User: The target is a DUF6891 domain-containing protein from Rothia.

Target sequence: MTTSFTDKKAVTTVSPEARDAWFKWQLTPPVPTSWELPEEAREDFEDAIMLLLLTGEDASEYADYLNDCLEEFLGESQVKGDFYHDIEQYAQKVVRERRALAERLGVTGDSGNLAAAFADLEAHGVLARGKFSCCGTCASAEIWDEREGSDRWKGYIYYHQQDAENLAESGSTYIGFGSFEAYPSDEEAWKKLSDEQRAAVTRKHEELSLALMLDTVIPTLERYGIKVTWNGSYDTRPRLDNVEVYEIP

Starting minibinder: MTKKEILEELIDDLQEILDEVIETSEENDGELSEEQLEEFNDELKKVAKKHGYPKLEVDYSESTNPAEAFVRDMKELIKYLKRKLEKEEQ

Modelled complex:
């Protein structure tokens, strides 16, 4: 048999029961009642904790973020110093329990369909990065730096940290993409080009970027059960749905 | 131009756009009109083209306020480039 494209790949190794246990996890330990959060603020605070857990943030990141959330929910005067240490201690406990859950379920960062698709893409010369940089503009600049000065990459895709939050909440994200092949690798070479030459490079870059998406990226993502919605424009980011990621704090 | 000088020029160009966005949005209660947003996105595209980036673009897909998204993204990009500049100086 020579038709690897007709072989079904496992979309994920995680059972439906494990997936539900992971995404519908009840915070353990629960947020202490001794903090006396109003019911509305408590629900928002619990959602904030779940977002940090789902995006795989280390316990050291929690205290600043969660203290700011408490200040927003309760007012600055009510959240001074006394809660910061308590939040640090809680963060250590809840992250420990989340890691224990991962062990019980056999879930790792490689378990989801996006991690598998990214590995497949890199095997075909497409640089693939998740939670890459803080935001879209920064990510688009930084991805050029990730070329590593080697010819192994013909192009790239990524989603940035802000995308990771939507992904955690909905199983959906947008991705950035582009070809590395049309642009000169040397900034001096770029600056020496005439305006007409730069325009030609730009047109070729857009053509190659669209080809990368249509010929390689989208077919690969779809083989792993990811739904891709895109209008085919270089200037718009494709949307992915049915994405299943497992971030371990 | 040295790599350091190229990077400094990029940072300066981006800072100029950021300053204009902040000033314009402050005059308009923290918002930008669609025309203003298009103009700033075009300015960002011009800077990207000047410096050999295929695109530098703000992601508005999750924002209820495009002006805030633009300012946040630009601040983070400039911060990243300044750290990169510091490494070039060593």
């Amino acid at each position: 048999m020579t038709t690897s494209f007709t072989d079904k790949k496992a979309v994920t190794t995680v059972s439906p029961e494990a997936r539900d246990a992971w995404f519908k996890w009840q915070l353990t330990p629960p947020v202490p009642t001794s903090w006396e959060l109003p019911e509305e603020a408590r629900e928002d605070f619990e959602d904030a904790i779940m977002l940090l857990l789902l995006t795989g943030e280390d316990a050291s990141e929690y205290a600043d973020y969660l203290n700011d959330c408490l200040e927003e929910f309760l007012g600055e005067s009510q959240v001074k110093g006394d809660f910061y240490h308590d939040i640090e201690q809680y963060a250590q406990k809840v992250v420990r329990e989340r890691r224990a859950l991962a062990e019980r379920l056999g879930v790792t960062g490689d378990s989801g369909n996006l991690a598998a698709a990214f590995a497949d893409l890199e095997a075909h010369g497409v640089l693939a990065r998740g939670k890459f940089s803080c935001c879209g503009t920064c990510a688009s600049a930084e991805i050029w730096d990730e070329r590593e000065g080697s010819d192994r990459w013909k192009g790239y895709i990524y989603y940035h940290q802000q995308d990771a939050e939507n992904l955690a909440e909905s199983g959906s994200t947008y991705i950035g993409f582009g070809s590395f092949e049309a642009y000169p690798s040397d900034e001096e070479a770029w600056k020496k080009l005439s305006d007409e030459q730069r325009a030609a490079v730009t047109r070729k870059h857009e053509e190659l970027s669209l080809a990368l998406m249509l010929d390689t990226v989208i077919p690969t993502l779809e083989r792993y059960g990811i739904k891709v919605t895109w209008n085919g424009s270089y200037d718009t980011r494709p949307r992915l749905d049915n994405v299943e990621v497992y971030e371990i704090p | 131009m040295t790599k350091k000088e190229i990077l400094e020029e990029l940072i300066d160009d981006l800072q100029e756009i950021l300053d204009e966005v902040i000033e314009t949005s402050e005059e308009n209660d923290g918002e930008l009109s669609e025309e203003q947003l298009e103009e700033f996105n075009d300015e960002l595209k011009k800077v990207a083209k000047k410096h050999g980036y295929p695109k530098l673009e703000v992601d508005y897909s999750e924002s209820t306020n495009p002006a805030e998204a633009f300012v946040r993204d630009m601040k983070e990009l400039i911060k990243y480039l300044k750290r990169k500049l510091e490494k070039e100086e060593q």

All structures and binding outcomes here are computed predictions, not measurements.

What does I6V+V58F+D73A+Y80E do to the binder in the first trial?

Model: Predicted affinity is far lower, so the start remains the running best. Originally, binder I6 rests against target E187 and K191, while D73 and the V58 backbone hydrogen-bond to target T137, and Y80 to target D145. The variant cannot be placed reliably, and no single substitution can be blamed.

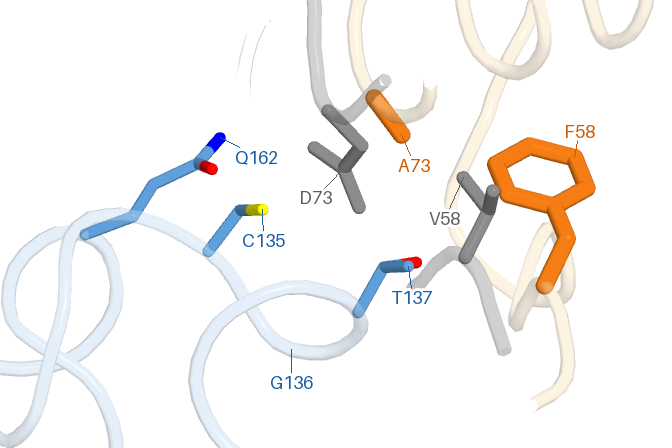
D73A and V58F near target C135, T137 and Q162, with old side chains gray, new ones orange and target residues blue. Each close-up shows one of several predicted models, with close polar atoms joined by dashes; the text follows the consensus of the predictions, so the two can differ.

User: What about L56H?

Model: Computed binding goes down sharply. Binder loop residue L56 lies against target A141, whereas the histidine variant has no dependable placement. A polar ring may suit this small nonpolar patch poorly.

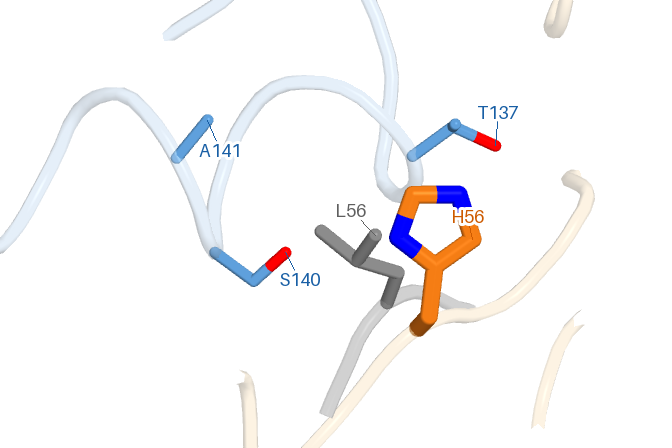
L56H beside target T137, S140 and A141.

User: And K50R+K55A+E62S+R72M?

Model: Predicted binding is essentially unchanged, and the set is not kept. Binder positions 55 and 62 lose hydrogen bonds to target Y234 and N166, while position 72 has no lasting contact either way. New links may compensate, including a backbone hydrogen bond from R50 to target W190 and a salt bridge from binder K3 to target E148.

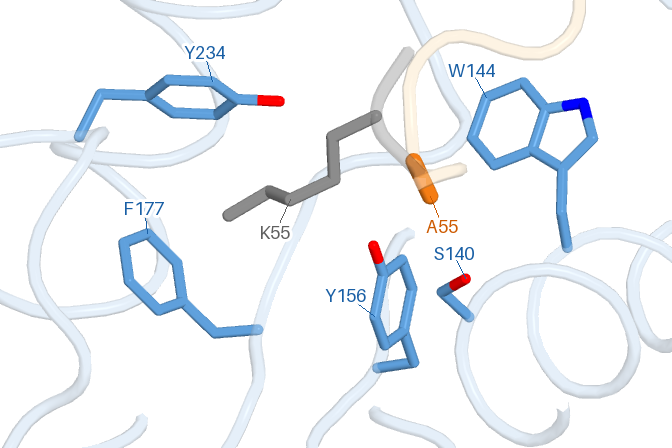
K55A among target S140, W144, Y156 and Y234.

User: How does L77Y fare?

Model: It is a poorer predicted binder. L77, in the binder's third helix, sits against target T137 and C138. Tyrosine also reaches target A141, but binder Y80 loses its hydrogen bond to target D145, and binder Y53 leaves target W144. The larger ring may push its neighbors out of place.

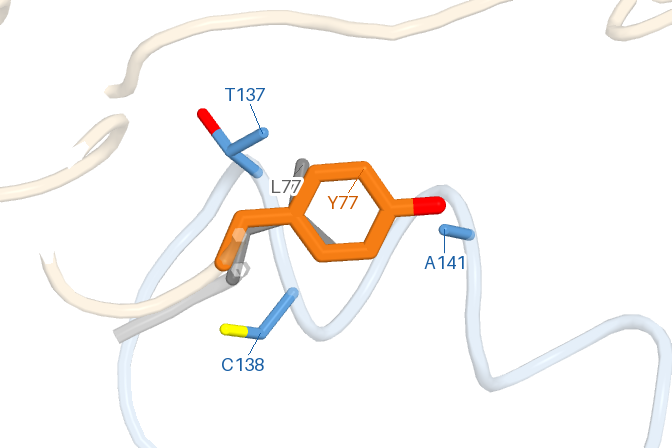
L77Y with target T137, C138 and A141.

User: What happens with L56N?

Model: Predicted binding is greatly reduced. Asparagine only grazes target T137 and A141, and binder E57 and V58 each lose a backbone hydrogen bond to that threonine. Together with the histidine result, this suggests that a nonpolar side chain at 56 helps seat the loop.

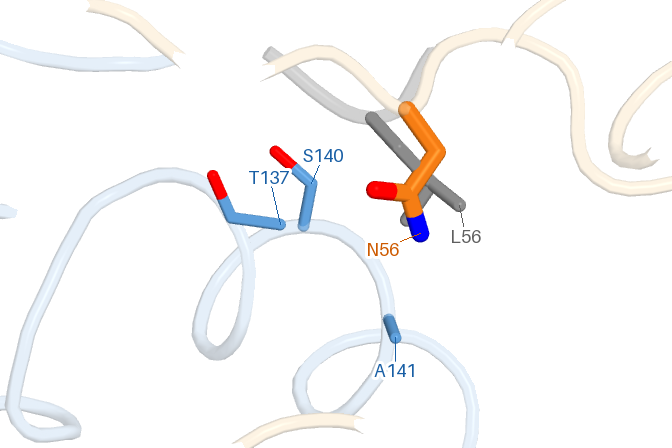
L56N beside target T137, S140 and A141.

User: What does reversing a charge with K55E do?

Model: Predicted affinity is lower. The loop lysine lies along target Y234 and hydrogen-bonds to its backbone. Glutamate bonds to target Y156, H205 and Y234, but binder Y53 and L56 lose contact with target W144 and A141. The new bonds apparently do not make up for the disturbed loop.

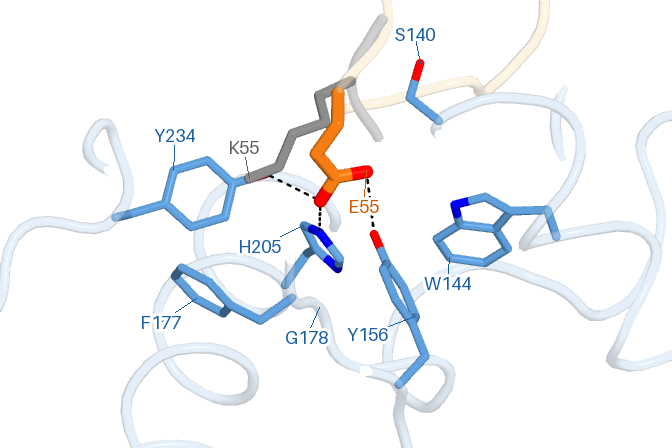
K55E among target Y156, H205 and Y234.

User: And E43L?

Model: This substitution is predicted to be harmless, though it brings no gain and is not kept. Neither side chain at this position in the binder's second helix makes lasting contact with the target.

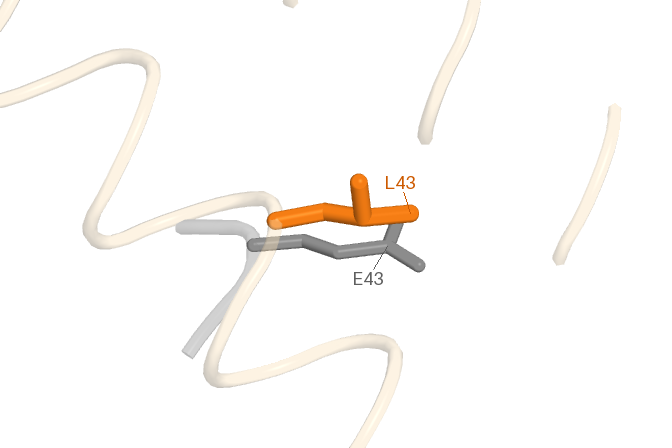
E43L, with no target residue near enough to draw.

User: How about L77I?

Model: Computed binding goes down. Isoleucine keeps leucine's contacts with target T137 and C138 and adds A141, but binder L56 leaves that alanine and binder Y53 leaves target W144. Since isoleucine matches leucine in size, shape probably matters here as well as bulk.

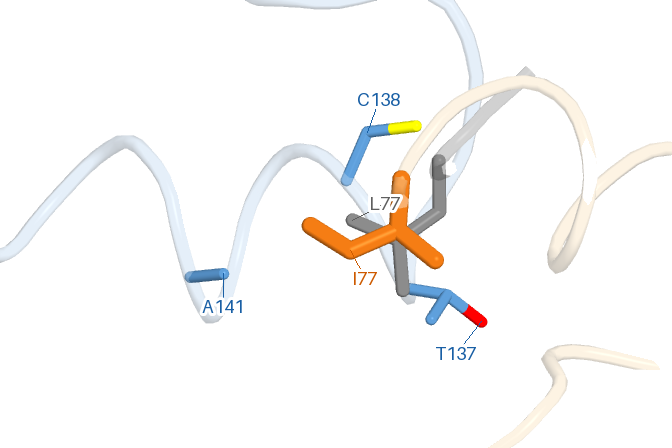
L77I with target T137, C138 and A141.

User: What comes of K49R+Y53E+E57K+E62Y?

Model: The result is a far poorer predicted binder, with no reliable bound arrangement. Beforehand, binder K49, E57 and E62 hydrogen-bond to target W190, T137 and N166, respectively, and Y53 nestles against target A141 and W144. Replacing that ring with a charge could be costly, but this trial does not isolate it.

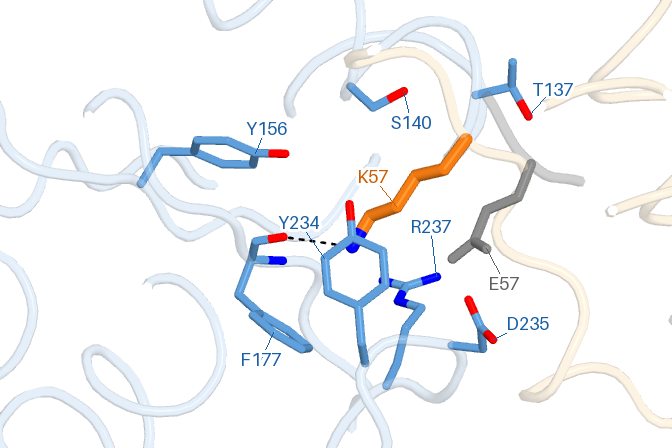
E57K near target T137, Y234, D235 and R237.

User: What about D73I?

Model: Predicted binding is improved, making this the running best. In the third helix, isoleucine keeps aspartate's contact with target C135 and T137 but gives up its hydrogen bonds to T137. A nonpolar group may be cheaper to bury there. Binder K55 also gains a bond to the target F177 backbone while some other loop contacts disappear, so the cause is uncertain.

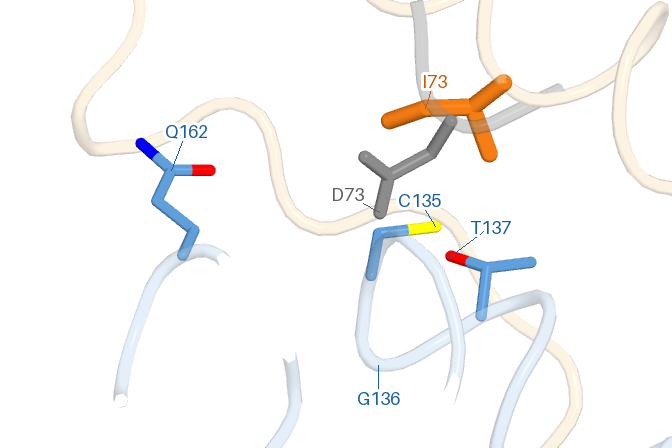
D73I beside target C135, T137 and Q162.

User: On that background, what does E57S do?

Model: Predicted affinity is much lower, and the variant has no trustworthy placement. Binder E57 bonds to target T137 through its backbone, which serine also has, so the contacts do not explain the loss.

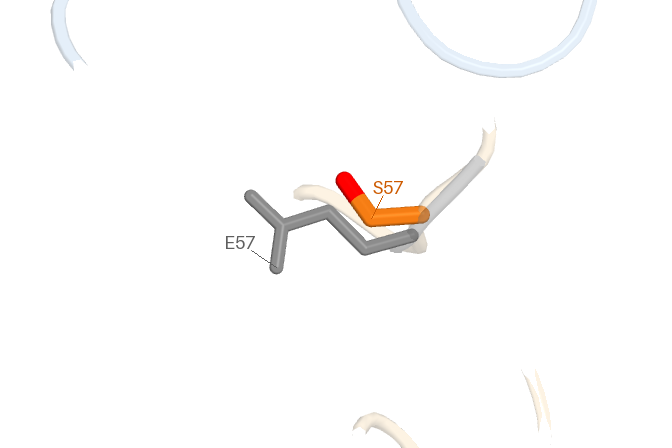
E57S, with no target residue within drawing range.

User: And E9M?

Model: It is predicted to be very harmful. In the running best, E9 in the binder's first helix forms a salt bridge with target K191. Uncharged methionine cannot do so, which may be why the model finds no convincing complex.

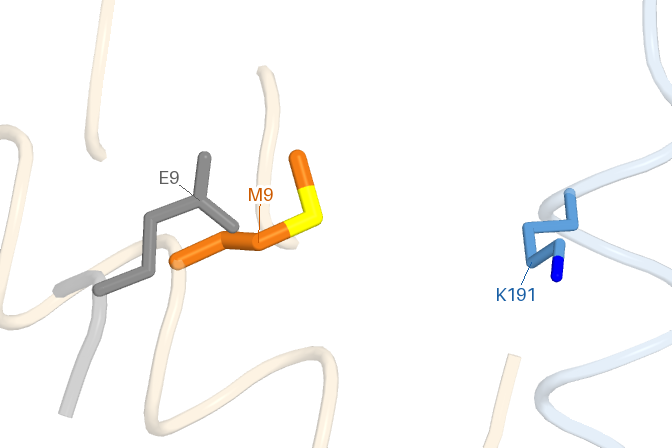
E9M near target K191.

User: How does K55Y compare?

Model: Predicted binding is reduced. Here binder K55 hydrogen-bonds to the backbones of target F177 and Y234, whereas tyrosine just leans on target S140. Lysine's long, flexible hydrogen-bond donor seems to fit better than tyrosine or glutamate, although alanine is tolerated alongside other substitutions.

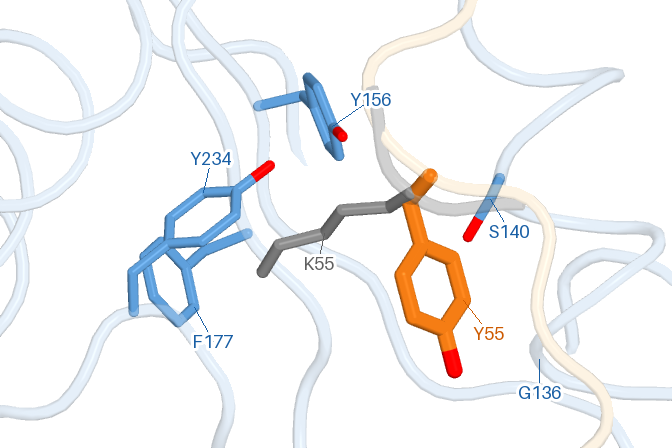
K55Y among target S140, F177 and Y234.

User: What is the effect of S63Y?

Model: Computed binding goes up, and S63Y joins D73I in the running best. The loop serine has no lasting target contact, and tyrosine only brushes target C135 and Q162. Its extra reach may help, but such light contact explains little.

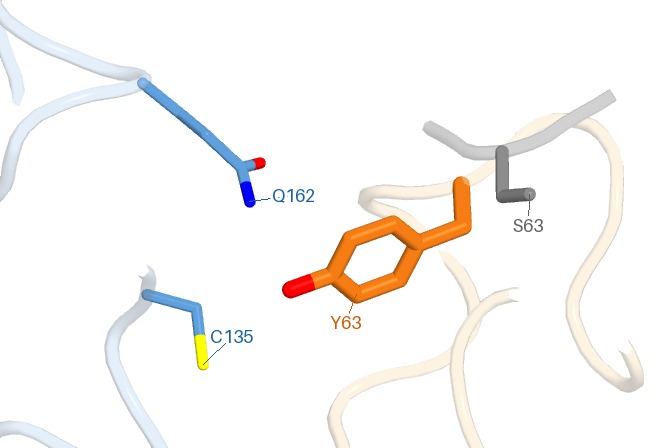
S63Y near target C135 and Q162.

User: What about L10M+H51Y+L56V+I73D?

Model: Predicted affinity is higher, and the whole set is carried forward. Binder position 56 moves from target T137 to S140 and A141, and the restored D73 hydrogen-bonds to target T137. Position 10 stays out of contact. Y51 loses histidine's bond to target E187, while binder Y53 gains one, and the binder's E9 salt bridge disappears. No substitution earns the credit alone, so this does not show that aspartate beats isoleucine at 73.

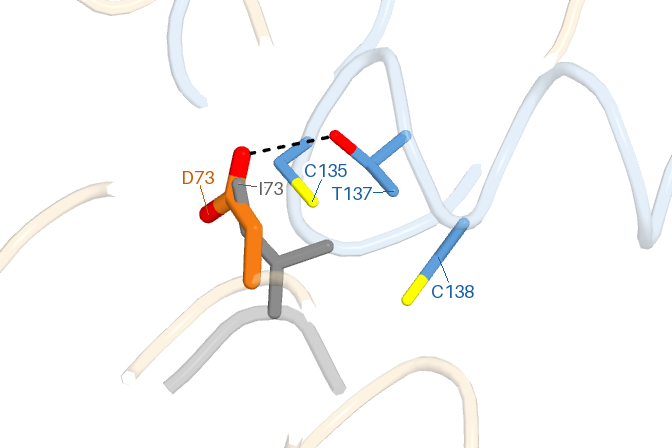
I73D beside target C135, T137 and C138.

User: And K49R+V58L+Y63T+Y80L?

Model: Computed binding goes down steeply, leaving the running best as it is. Binder position 63 loses tyrosine's hydrogen bond to target Q162. L80 still meets target E142 but lacks tyrosine's contact with A141 and bond to D145. R49 gains a backbone bond to target W190, and position 58 still only skims target T137. The missing tyrosines are plausible causes, but neither is tested alone, and binder D73 also loses hold of target T137.

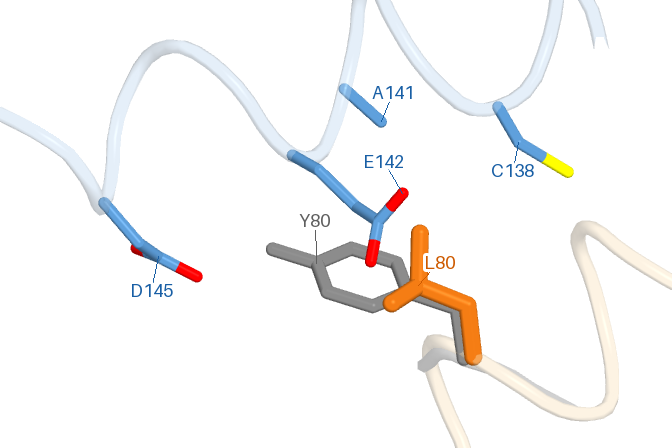
Y80L near target A141, E142 and D145.

User: Which design is best overall?

Model: The start with L10M+H51Y+L56V+S63Y, a far better predicted binder than the original.

Its sequence: MTKKEILEEMIDDLQEILDEVIETSEENDGELSEEQLEEFNDELKKVAKKYGYPKVEVDYSEYTNPAEAFVRDMKELIKYLKRKLEKEEQ

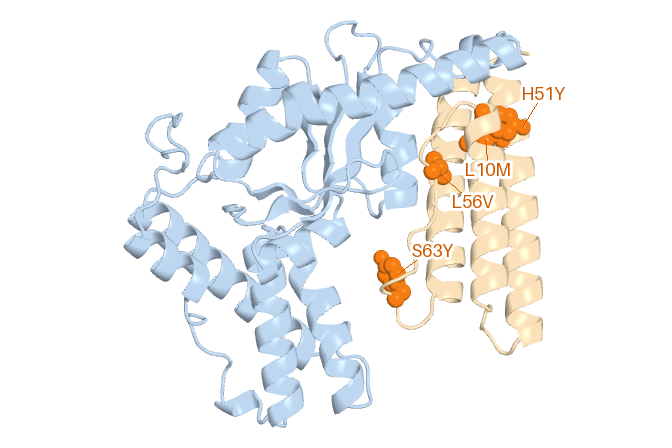
The final complex, with the target pale blue, the binder pale orange and side chains that differ from the start as orange spheres.

User: What does this target want from a binder?

Model: The predictions favor a loop and helix seated around target T137, A141 and W144. In the binder loop, Y53 and P54 supply rings against target W144, K55 reaches the target F177 and Y234 backbones, and position 56 suits nonpolar leucine or valine. Glutamate is favored over serine at 57, and tyrosine over serine at 63, near target Q162.

In the binder's third helix, position 73 accepts aspartate or isoleucine against target C135 and T137, and 77 favors leucine. Y80 and K84 offer a hydrogen bond and a positive charge to target D145, though neither is tested alone.

The predictions argue against polar residues at 56, glutamate or tyrosine at 55, tyrosine or isoleucine at 77, and methionine at 9 where glutamate pairs with target K191. They also caution against adding a local contact without checking what the neighboring residues lose.